The target is a protein from Alphaproteobacteria that contains a HicB-like antitoxin domain. Its binding site spans several strands, the adjoining loops and one face of a helix. The binder is a 124-residue nanobody. All structures here are modelled, and the effects on binding are predicted from them rather than measured.

Target sequence: MKRRYPAIIDREGAVFGIHFPDFPGCVSVGSSVEEAIDNGAEALSGHIALMTADRDPLPAATPLERIERDPEIDIVLATLVEVVVPGPVKRINVTLDESLIEEIDAVAKNRSGFLANAARAALGRHRKEA

Starting nanobody: DVQLVESGGGLVHPGGSLRLSCAASGRTSSILAMGWFRQAPGKDREFVAAILWSGGRTYYADSVQGRFTISRDNDKNSVYLQMNSLKPEDTAVYYCAAMLPGFNVRIRGAYDYWGRGTQVTVSS

The two are predicted to dock like this:
């Protein structure tokens, strides 16, 4: 799943910093705006992965236009950064025809992975036909 | 490798002040942030304050906001923690830490290098 969070890029000398208002303390730096954004996205993805592993709810994204500015920061850019959020997984029990299970096991390394991919494909086809 | 050495701990009365110092040496050019954590007996190590090496943006735990001030001296590869209005609850071993790759400055797991700690005791 993808989400967008606002990020603020600032500059001091030749270094660009990035931070995320919805994730106080989540920071990175780069030697260019693009590098700061790339490194910031990596830092945010790591932080989100930790929150997800701890089952902490993710904050709602603050709209970019509602971000409060710190007058002491030399802001270069305020933008949206897109990150992939790991979906939560739950163990479920299903009942399938025995011969179908054997067909799945014959071609798949991971039964659960096969079923998850098949379900995603079916949902995508369903939306397309609607 | 990065080496961190804390100093400035001690015993003070409630309401008193202390200034902790942390000197970094070794491969310091990659440090993104430095912070202070503390551990009271029987408790987990908790975040106190952090400062970005570039830009100087600071972060504080709610329990110390307004009483503690973190600062840096990049020429000396050092950070400082000025602790004012000290309370018995501030009694702990204070650890300096350095974060190289970006993550979240409030999370102890984000810090790659740690000092040995300096004791701060606040008592009557």
């Amino acid at each position: 799943m993808k989400r967008r969070y606002p990020a603020i890029i600032d500059r001091e000398g030749a270094v660009f910093g990035i931070h995320f208002p919805d994730f106080p303390g989540c920071v990175s730096v780069g030697s260019s705006v693009e590098e700061a954004i790339d490194n910031g996205a990596e830092a945010l993805s790591g932080h989100i992965a930790l929150m997800t592993a701890d089952r902490d709810p993710l904050p709602a994204a603050t709209p970019l236009e509602r971000i409060e500015r710190d007058p002491e920061i030399d802001i270069v850019l305020a933008t949206l950064v897109e990150v992939v959020v790991p979906g939560p997984v739950k163990r479920i029990n299903v009942t399938l025809d025995e011969s179908l299970i054997e067909e799945i096991d014959a071609v798949a390394k991971n039964r659960s992975g096969f079923l998850a991919n098949a379900a995603r494909a079916a949902l995508g086809r369903h939306r397309k036909e609607a | 490798d990065v080496q961190l050495v804390e100093s400035g701990g001690g015993l003070v009365h409630p309401g008193g002040s202390l200034r902790l110092s942390c000197a970094a040496s070794g491969r310091t050019s990659s440090i993104l942030a430095m912070g202070w954590f503390r551990q009271a007996p029987g408790k987990d190590r908790e975040f106190v304050a952090a400062i970005l090496w570039s830009g100087g943006r600071t972060y504080y735990a709610d329990s110390v906001q307004g009483r503690f001030t973190i600062s840096r001296d990049n020429d000396k590869n050092s950070v400082y923690l000025q602790m004012n209005s000290l309370k018995p609850e501030d009694t702990a071993v204070y650890y300096c830490a350095a974060m190289l790759p970006g993550f979240n400055v409030r999370i102890r797991g984000a810090y790659d290098y740690w000092g040995r700690g300096t004791q701060v005791t606040v008592s009557s």

Numbering is sequential along each chain, with no antibody scheme. The nanobody's CDR3 loop pairs its backbone with target Gly25 and Val27 and leans against the helix at Gly46, His47 and Leu50. CDR2 meets target Glu12, Val15, His19, Gly25 and Val27. Leu32 in CDR1 rests on target Ser28 and Val29, while framework Arg72 forms a salt bridge with target Glu12.

Round 1. How does a variant with G56K, R57H and G102I fare against the starting design?

Result: It is predicted to fare worse. In CDR2, Gly56 grazes target Glu12 and Arg57 lies against target His19, while Gly102 in CDR3 skims target Val27, Ser28 and Ala43. The variant cannot be placed reliably, so its contacts are unknown. Two large side chains in place of glycines may crowd the interface, but no single substitution can be blamed.

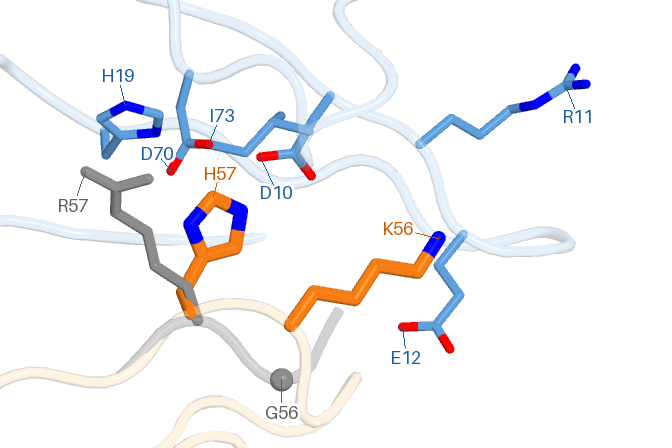
R57H and G56K overlaid on the earlier pose, with old side chains gray, new ones orange, and target Asp10, Arg11, Glu12, His19, Asp70 and Ile73 blue. The close-ups each come from a single predicted structure, whose polar contacts are dashed; the discussion ignores those that don't recur across predictions.

Round 2. Is the combination of S54N, G56R and G102S helpful, harmful or neutral?

Result: Harmful, by prediction. Binder Ser54, which sits on target Val15, grows larger, and the same two glycines again acquire side chains. No dependable binding arrangement emerges. These loops may need small or flexible residues, though the three effects cannot be separated.

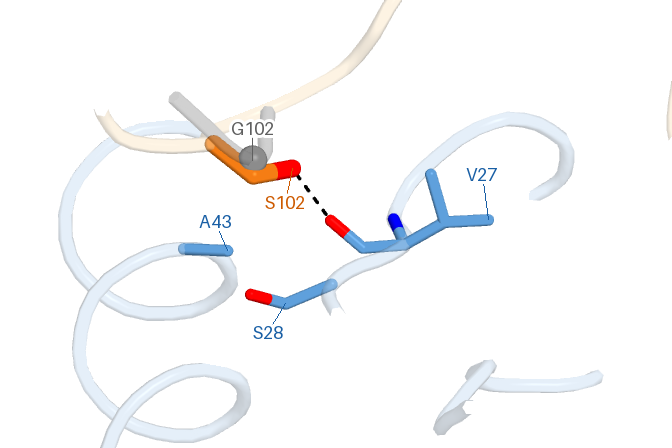
G102S beside target Val27, Ser28 and Ala43.

Round 3. Does I107G weaken the interaction?

Result: Yes, the modelled interaction weakens, and the starting design remains the running best. Ile107 in CDR3 makes a hydrophobic contact with target Leu50. Glycine removes that side chain and loosens the backbone, either of which could explain why the variant settles into no clear position.

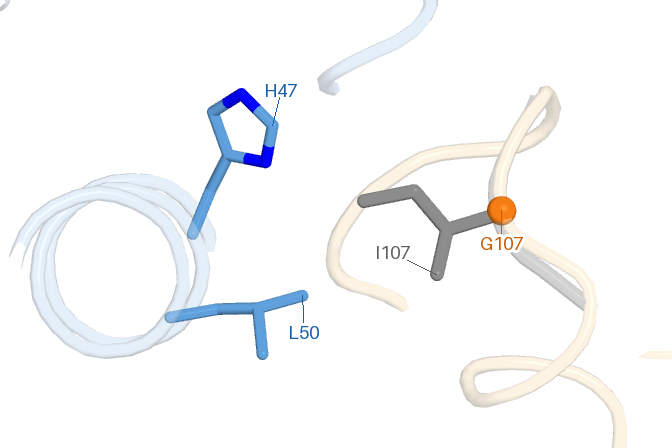
I107G overlaid on the earlier pose, with target His47 and Leu50.

Round 4. What is the likely effect of L52V?

Result: A large predicted gain in binding, making this the running best. Residue 52 in CDR2 lies against target Val27 both before and after. Valine is still hydrophobic, but shorter and branched nearer the backbone, so it may fit more comfortably. The contact alone does not explain the size of the gain.

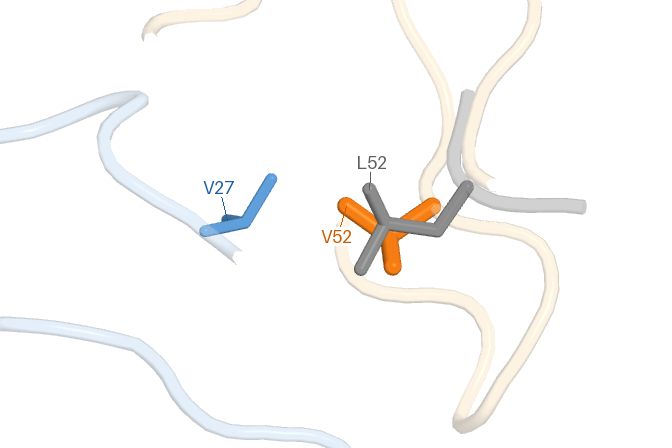
L52V beside target Val27.

Round 5. How does P101E fare when added to the running best?

Result: It is predicted to fare far better, and Glu101 is carried forward with Val52. Neither proline nor glutamate at this CDR3 position keeps a steady hold on the target, and binder Leu32 loses a contact with target Val27. The contacts therefore offer no explanation. Perhaps removing proline's rigid ring lets the loop take a more suitable shape.

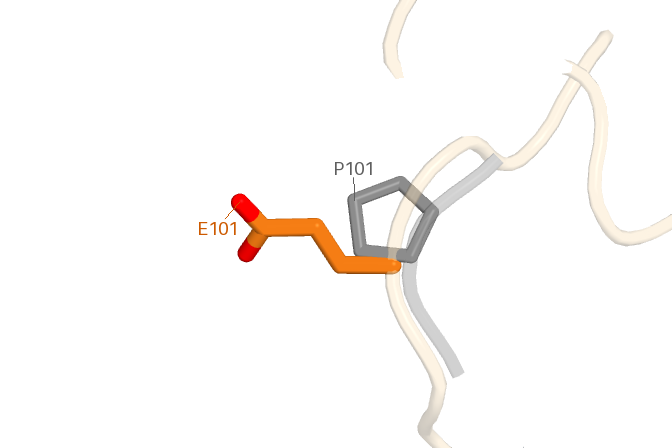
P101E, with no target residue near enough to be drawn.

Round 6. Taken together, do R57Q, N104K and V105R help, hurt or change nothing?

Result: They hurt badly in the prediction, leaving no trustworthy pose. In the running best, binder Arg57 hydrogen-bonds to target His19. In CDR3, Asn104 hydrogen-bonds to the backbone of target Pro24 and nestles against Gly25, Cys26 and His47, while Val105 pairs backbones with target Gly25. Two long, positive side chains plausibly disrupt this close fit, though the change at 57 may also contribute.

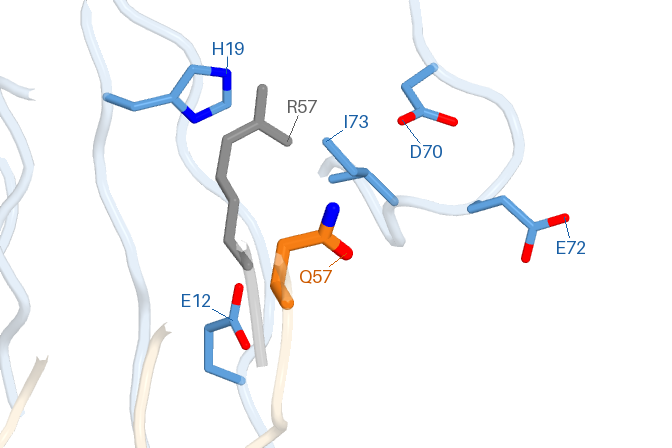
R57Q with target Glu12, His19, Asp70, Glu72 and Ile73.

Round 7. Does G102W loosen the binder's hold?

Result: Yes, computed binding is far weaker. Binder Gly102 only brushes target Val27, Ser28 and Ala43, and with tryptophan there the nanobody cannot be confidently positioned. This time the substitution stands alone. A need for glycine's size or flexibility would fit both this result and the earlier combinations containing isoleucine and serine.

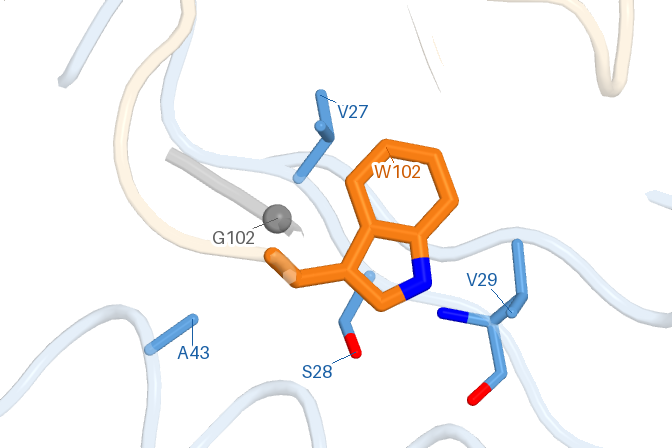
G102W with target Val27, Ser28, Val29 and Ala43.

Round 8. What should we expect from G55E?

Result: A predicted loss in binding. Gly55 in CDR2 makes a backbone hydrogen bond to target Glu12. Glutamate gives up that bond and lies against target Asp10, where the two negative charges probably repel.

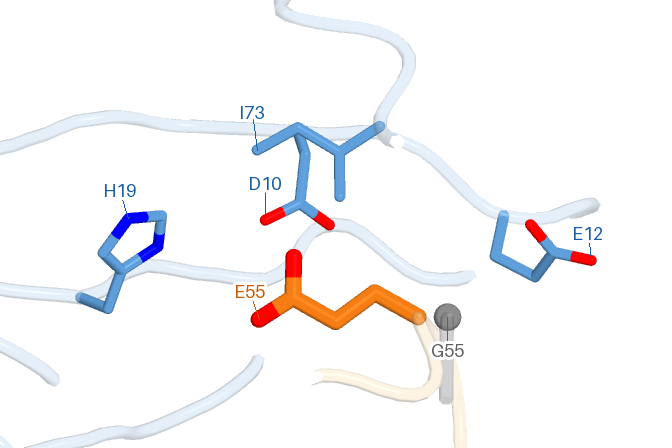
G55E with target Asp10, Glu12, His19 and Ile73.

Round 9. How does a variant with S54G, R57K and F103L compare with the running best?

Result: It is predicted to fare better, and all three substitutions are kept. Binder Gly54 trades serine's packing on target Val15 for light contact along target residues 10 to 12 and 15 to 17. The backbone hydrogen bond from binder Gly55 moves from target Glu12 to Asp10. Binder Lys57 stays against target His19, losing arginine's hydrogen bond but gaining a salt bridge to target Asp70.

In CDR3, Leu103 preserves phenylalanine's backbone bond to target Val27 and its contacts with Gly46, His47 and Leu50. Binder Leu32 leaves target Ser28. The new charge pair is a plausible benefit, but the credit belongs to the set.

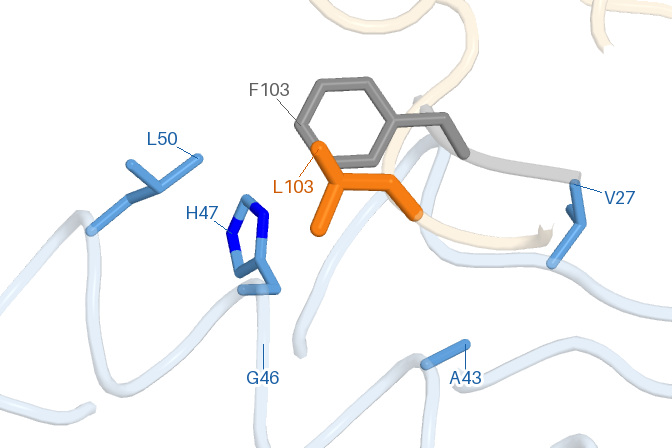
F103L with target Val27, Ala43, Gly46, His47 and Leu50.

Round 10. Would you rate G55L as helpful, harmful or neutral?

Result: Harmful to predicted binding. Leucine touches target Arg11, Glu12, Val15 and Gly17, but glycine's backbone bond to Asp10 disappears. So do the salt bridges from binder Lys57 to target Asp70 and from binder Arg72 to target Glu12. The added packing apparently fails to repay these polar losses.

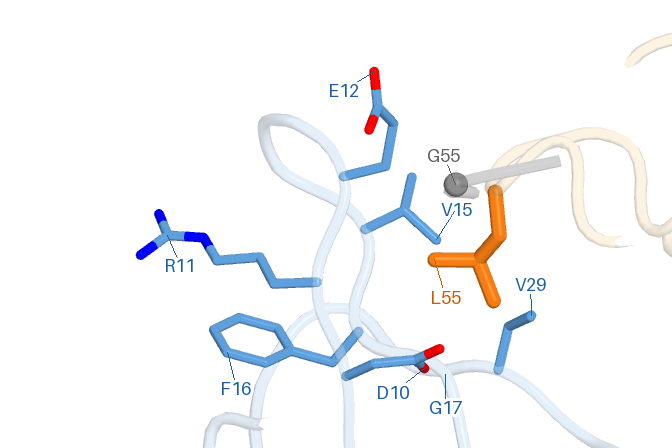
G55L, with the old binder overlaid on the new pose, near target Asp10, Arg11, Glu12, Val15 and Gly17.

Round 11. Does G55P weaken the interaction?

Result: Yes, it is expected to weaken. Proline rests against target Asp10 without glycine's hydrogen bond, although binder Leu32 regains target Ser28. Proline has no backbone NH and restricts the loop's shape, and either could matter here.

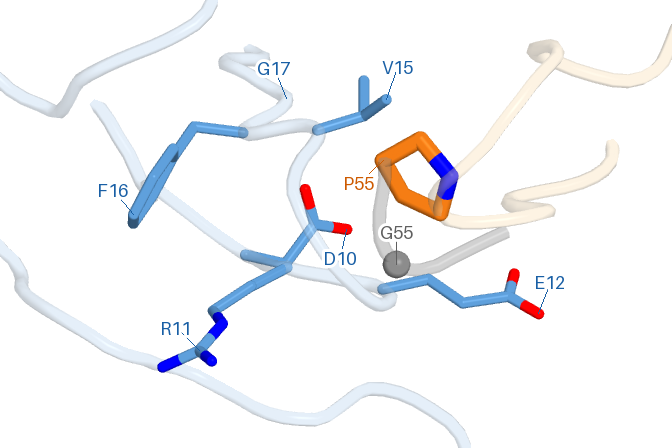
G55P with target Asp10, Arg11, Glu12, Val15, Phe16 and Gly17.

Round 12. What is G109A likely to do?

Result: No real change is predicted, so the running best keeps glycine. Neither residue at this CDR3 position makes lasting contact with the target, so an extra methyl group presumably has little to improve or disturb.

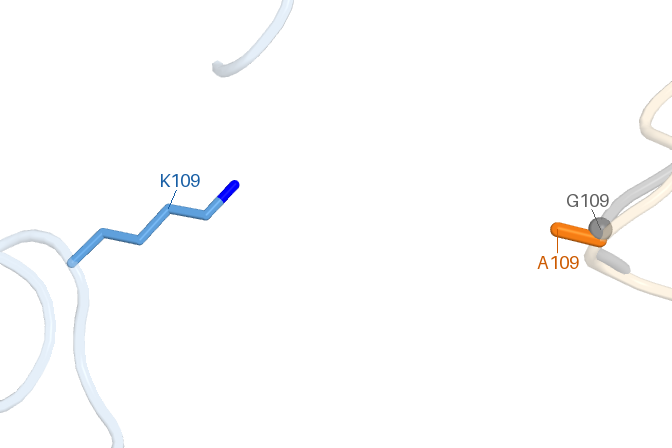
The binder's G109A with the target's Lys109.

Round 13. How does L103M fare against the running best?

Result: It fares worse in the prediction. Methionine keeps the backbone bond to target Val27 and the contact with Leu50, but loses Gly46 and His47. Binder Asn104 gains a hydrogen bond to target His47, apparently too little to compensate. Branched leucine, like phenylalanine before it, seems to cover this helix face better than slender methionine.

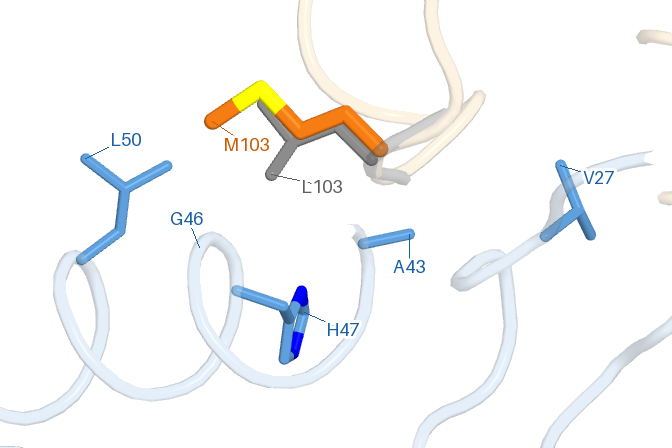
L103M with target Val27, Ala43, Gly46, His47 and Leu50.

Round 14. Does G54T help, hurt or make no difference?

Result: It hurts computed binding. Threonine presses on target Glu12 and Val15, where glycine only skims the surface. The backbone bond from binder Gly55 switches from target Asp10 back to Glu12, and binder Leu32 again meets target Ser28. This resembles the arrangement with Ser54, suggesting that a side chain here holds CDR2 in a less favorable position.

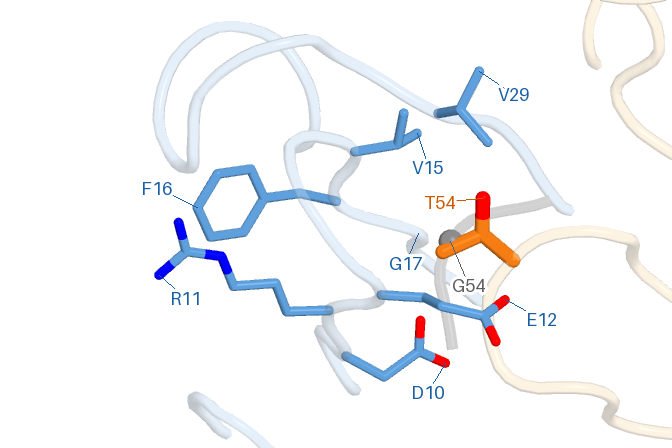
G54T with target Asp10, Arg11, Glu12, Val15, Phe16, Gly17 and Val29.

Round 15. Is the interaction any weaker with G55N?

Result: Yes, it is predicted to be weaker. Asparagine both touches and hydrogen-bonds to target Asp10, and binder Leu32 recovers target Ser28. However, binder Tyr59 loses target Val27, and binder Arg72 loses its salt bridge to target Glu12. With acidic, hydrophobic, cyclic and now neutral polar replacements all falling short, this position probably depends on glycine's compactness or backbone freedom.

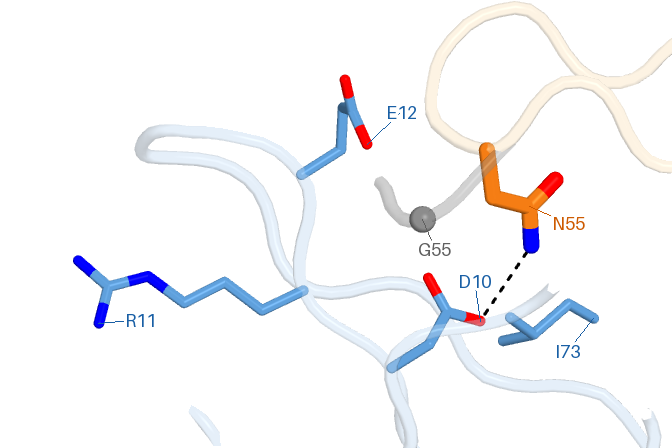
G55N with target Asp10, Arg11, Glu12 and Ile73.

Round 16. What is the likely effect of G109Y?

Result: Predicted binding stays about the same, and the substitution is not kept. Unlike glycine, tyrosine reaches target Leu50, and binder Asn104 gains a hydrogen bond to target His47. Meanwhile, the salt bridge between binder Arg72 and target Glu12 is lost. The gains and the loss may simply cancel.

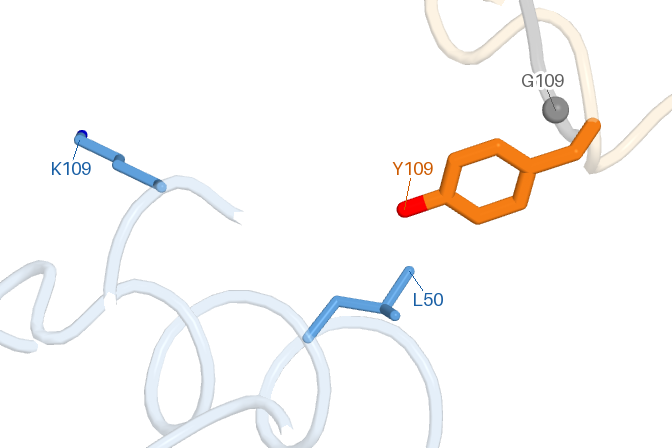
The binder's G109Y with target Leu50 and Lys109.

The best design overall comes from round 9. It carries L52V, S54G, R57K, P101E and F103L, has a confidently modelled interface, and is predicted to bind far better than the start.

Final sequence: DVQLVESGGGLVHPGGSLRLSCAASGRTSSILAMGWFRQAPGKDREFVAAIVWGGGKTYYADSVQGRFTISRDNDKNSVYLQMNSLKPEDTAVYYCAAMLEGLNVRIRGAYDYWGRGTQVTVSS

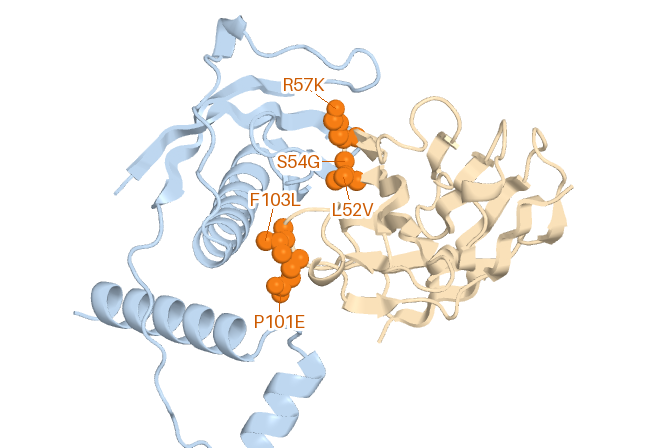
The final complex, with the target pale blue, the binder pale orange and the side chains that differ from the start as orange spheres.

So what does this target want from a binder? The predictions favor a CDR3 whose backbone pairs with target Val27 and Gly25 through positions 103 and 105. Leucine at 103 covers the target helix, Asn104 bonds to the backbone of target Pro24, and Arg106 rests on that same proline. Glutamate is strongly preferred to proline at binder position 101, despite making no steady contact. Isoleucine is preferred to glycine at 107, although its contact with target Leu50 is not evident in the final model. Binder position 109 tolerates alanine or tyrosine without benefit.

In CDR2, the predictions favor compact, hydrophobic valine at 52 against target Val27, and glycines at 54 and 55 beside the target's strands. The best design also sets Tyr59 against target Pro24, Gly25 and Val27, and pairs the positive Lys57 and framework Arg72 with target Asp70 and Glu12, respectively. The changes to avoid in the binder, by prediction, are replacing Gly55, threonine at 54, bulk at 102 and methionine at 103. Long, positive side chains at 56, 104 and 105 also look unfavorable, though they appear only in combinations.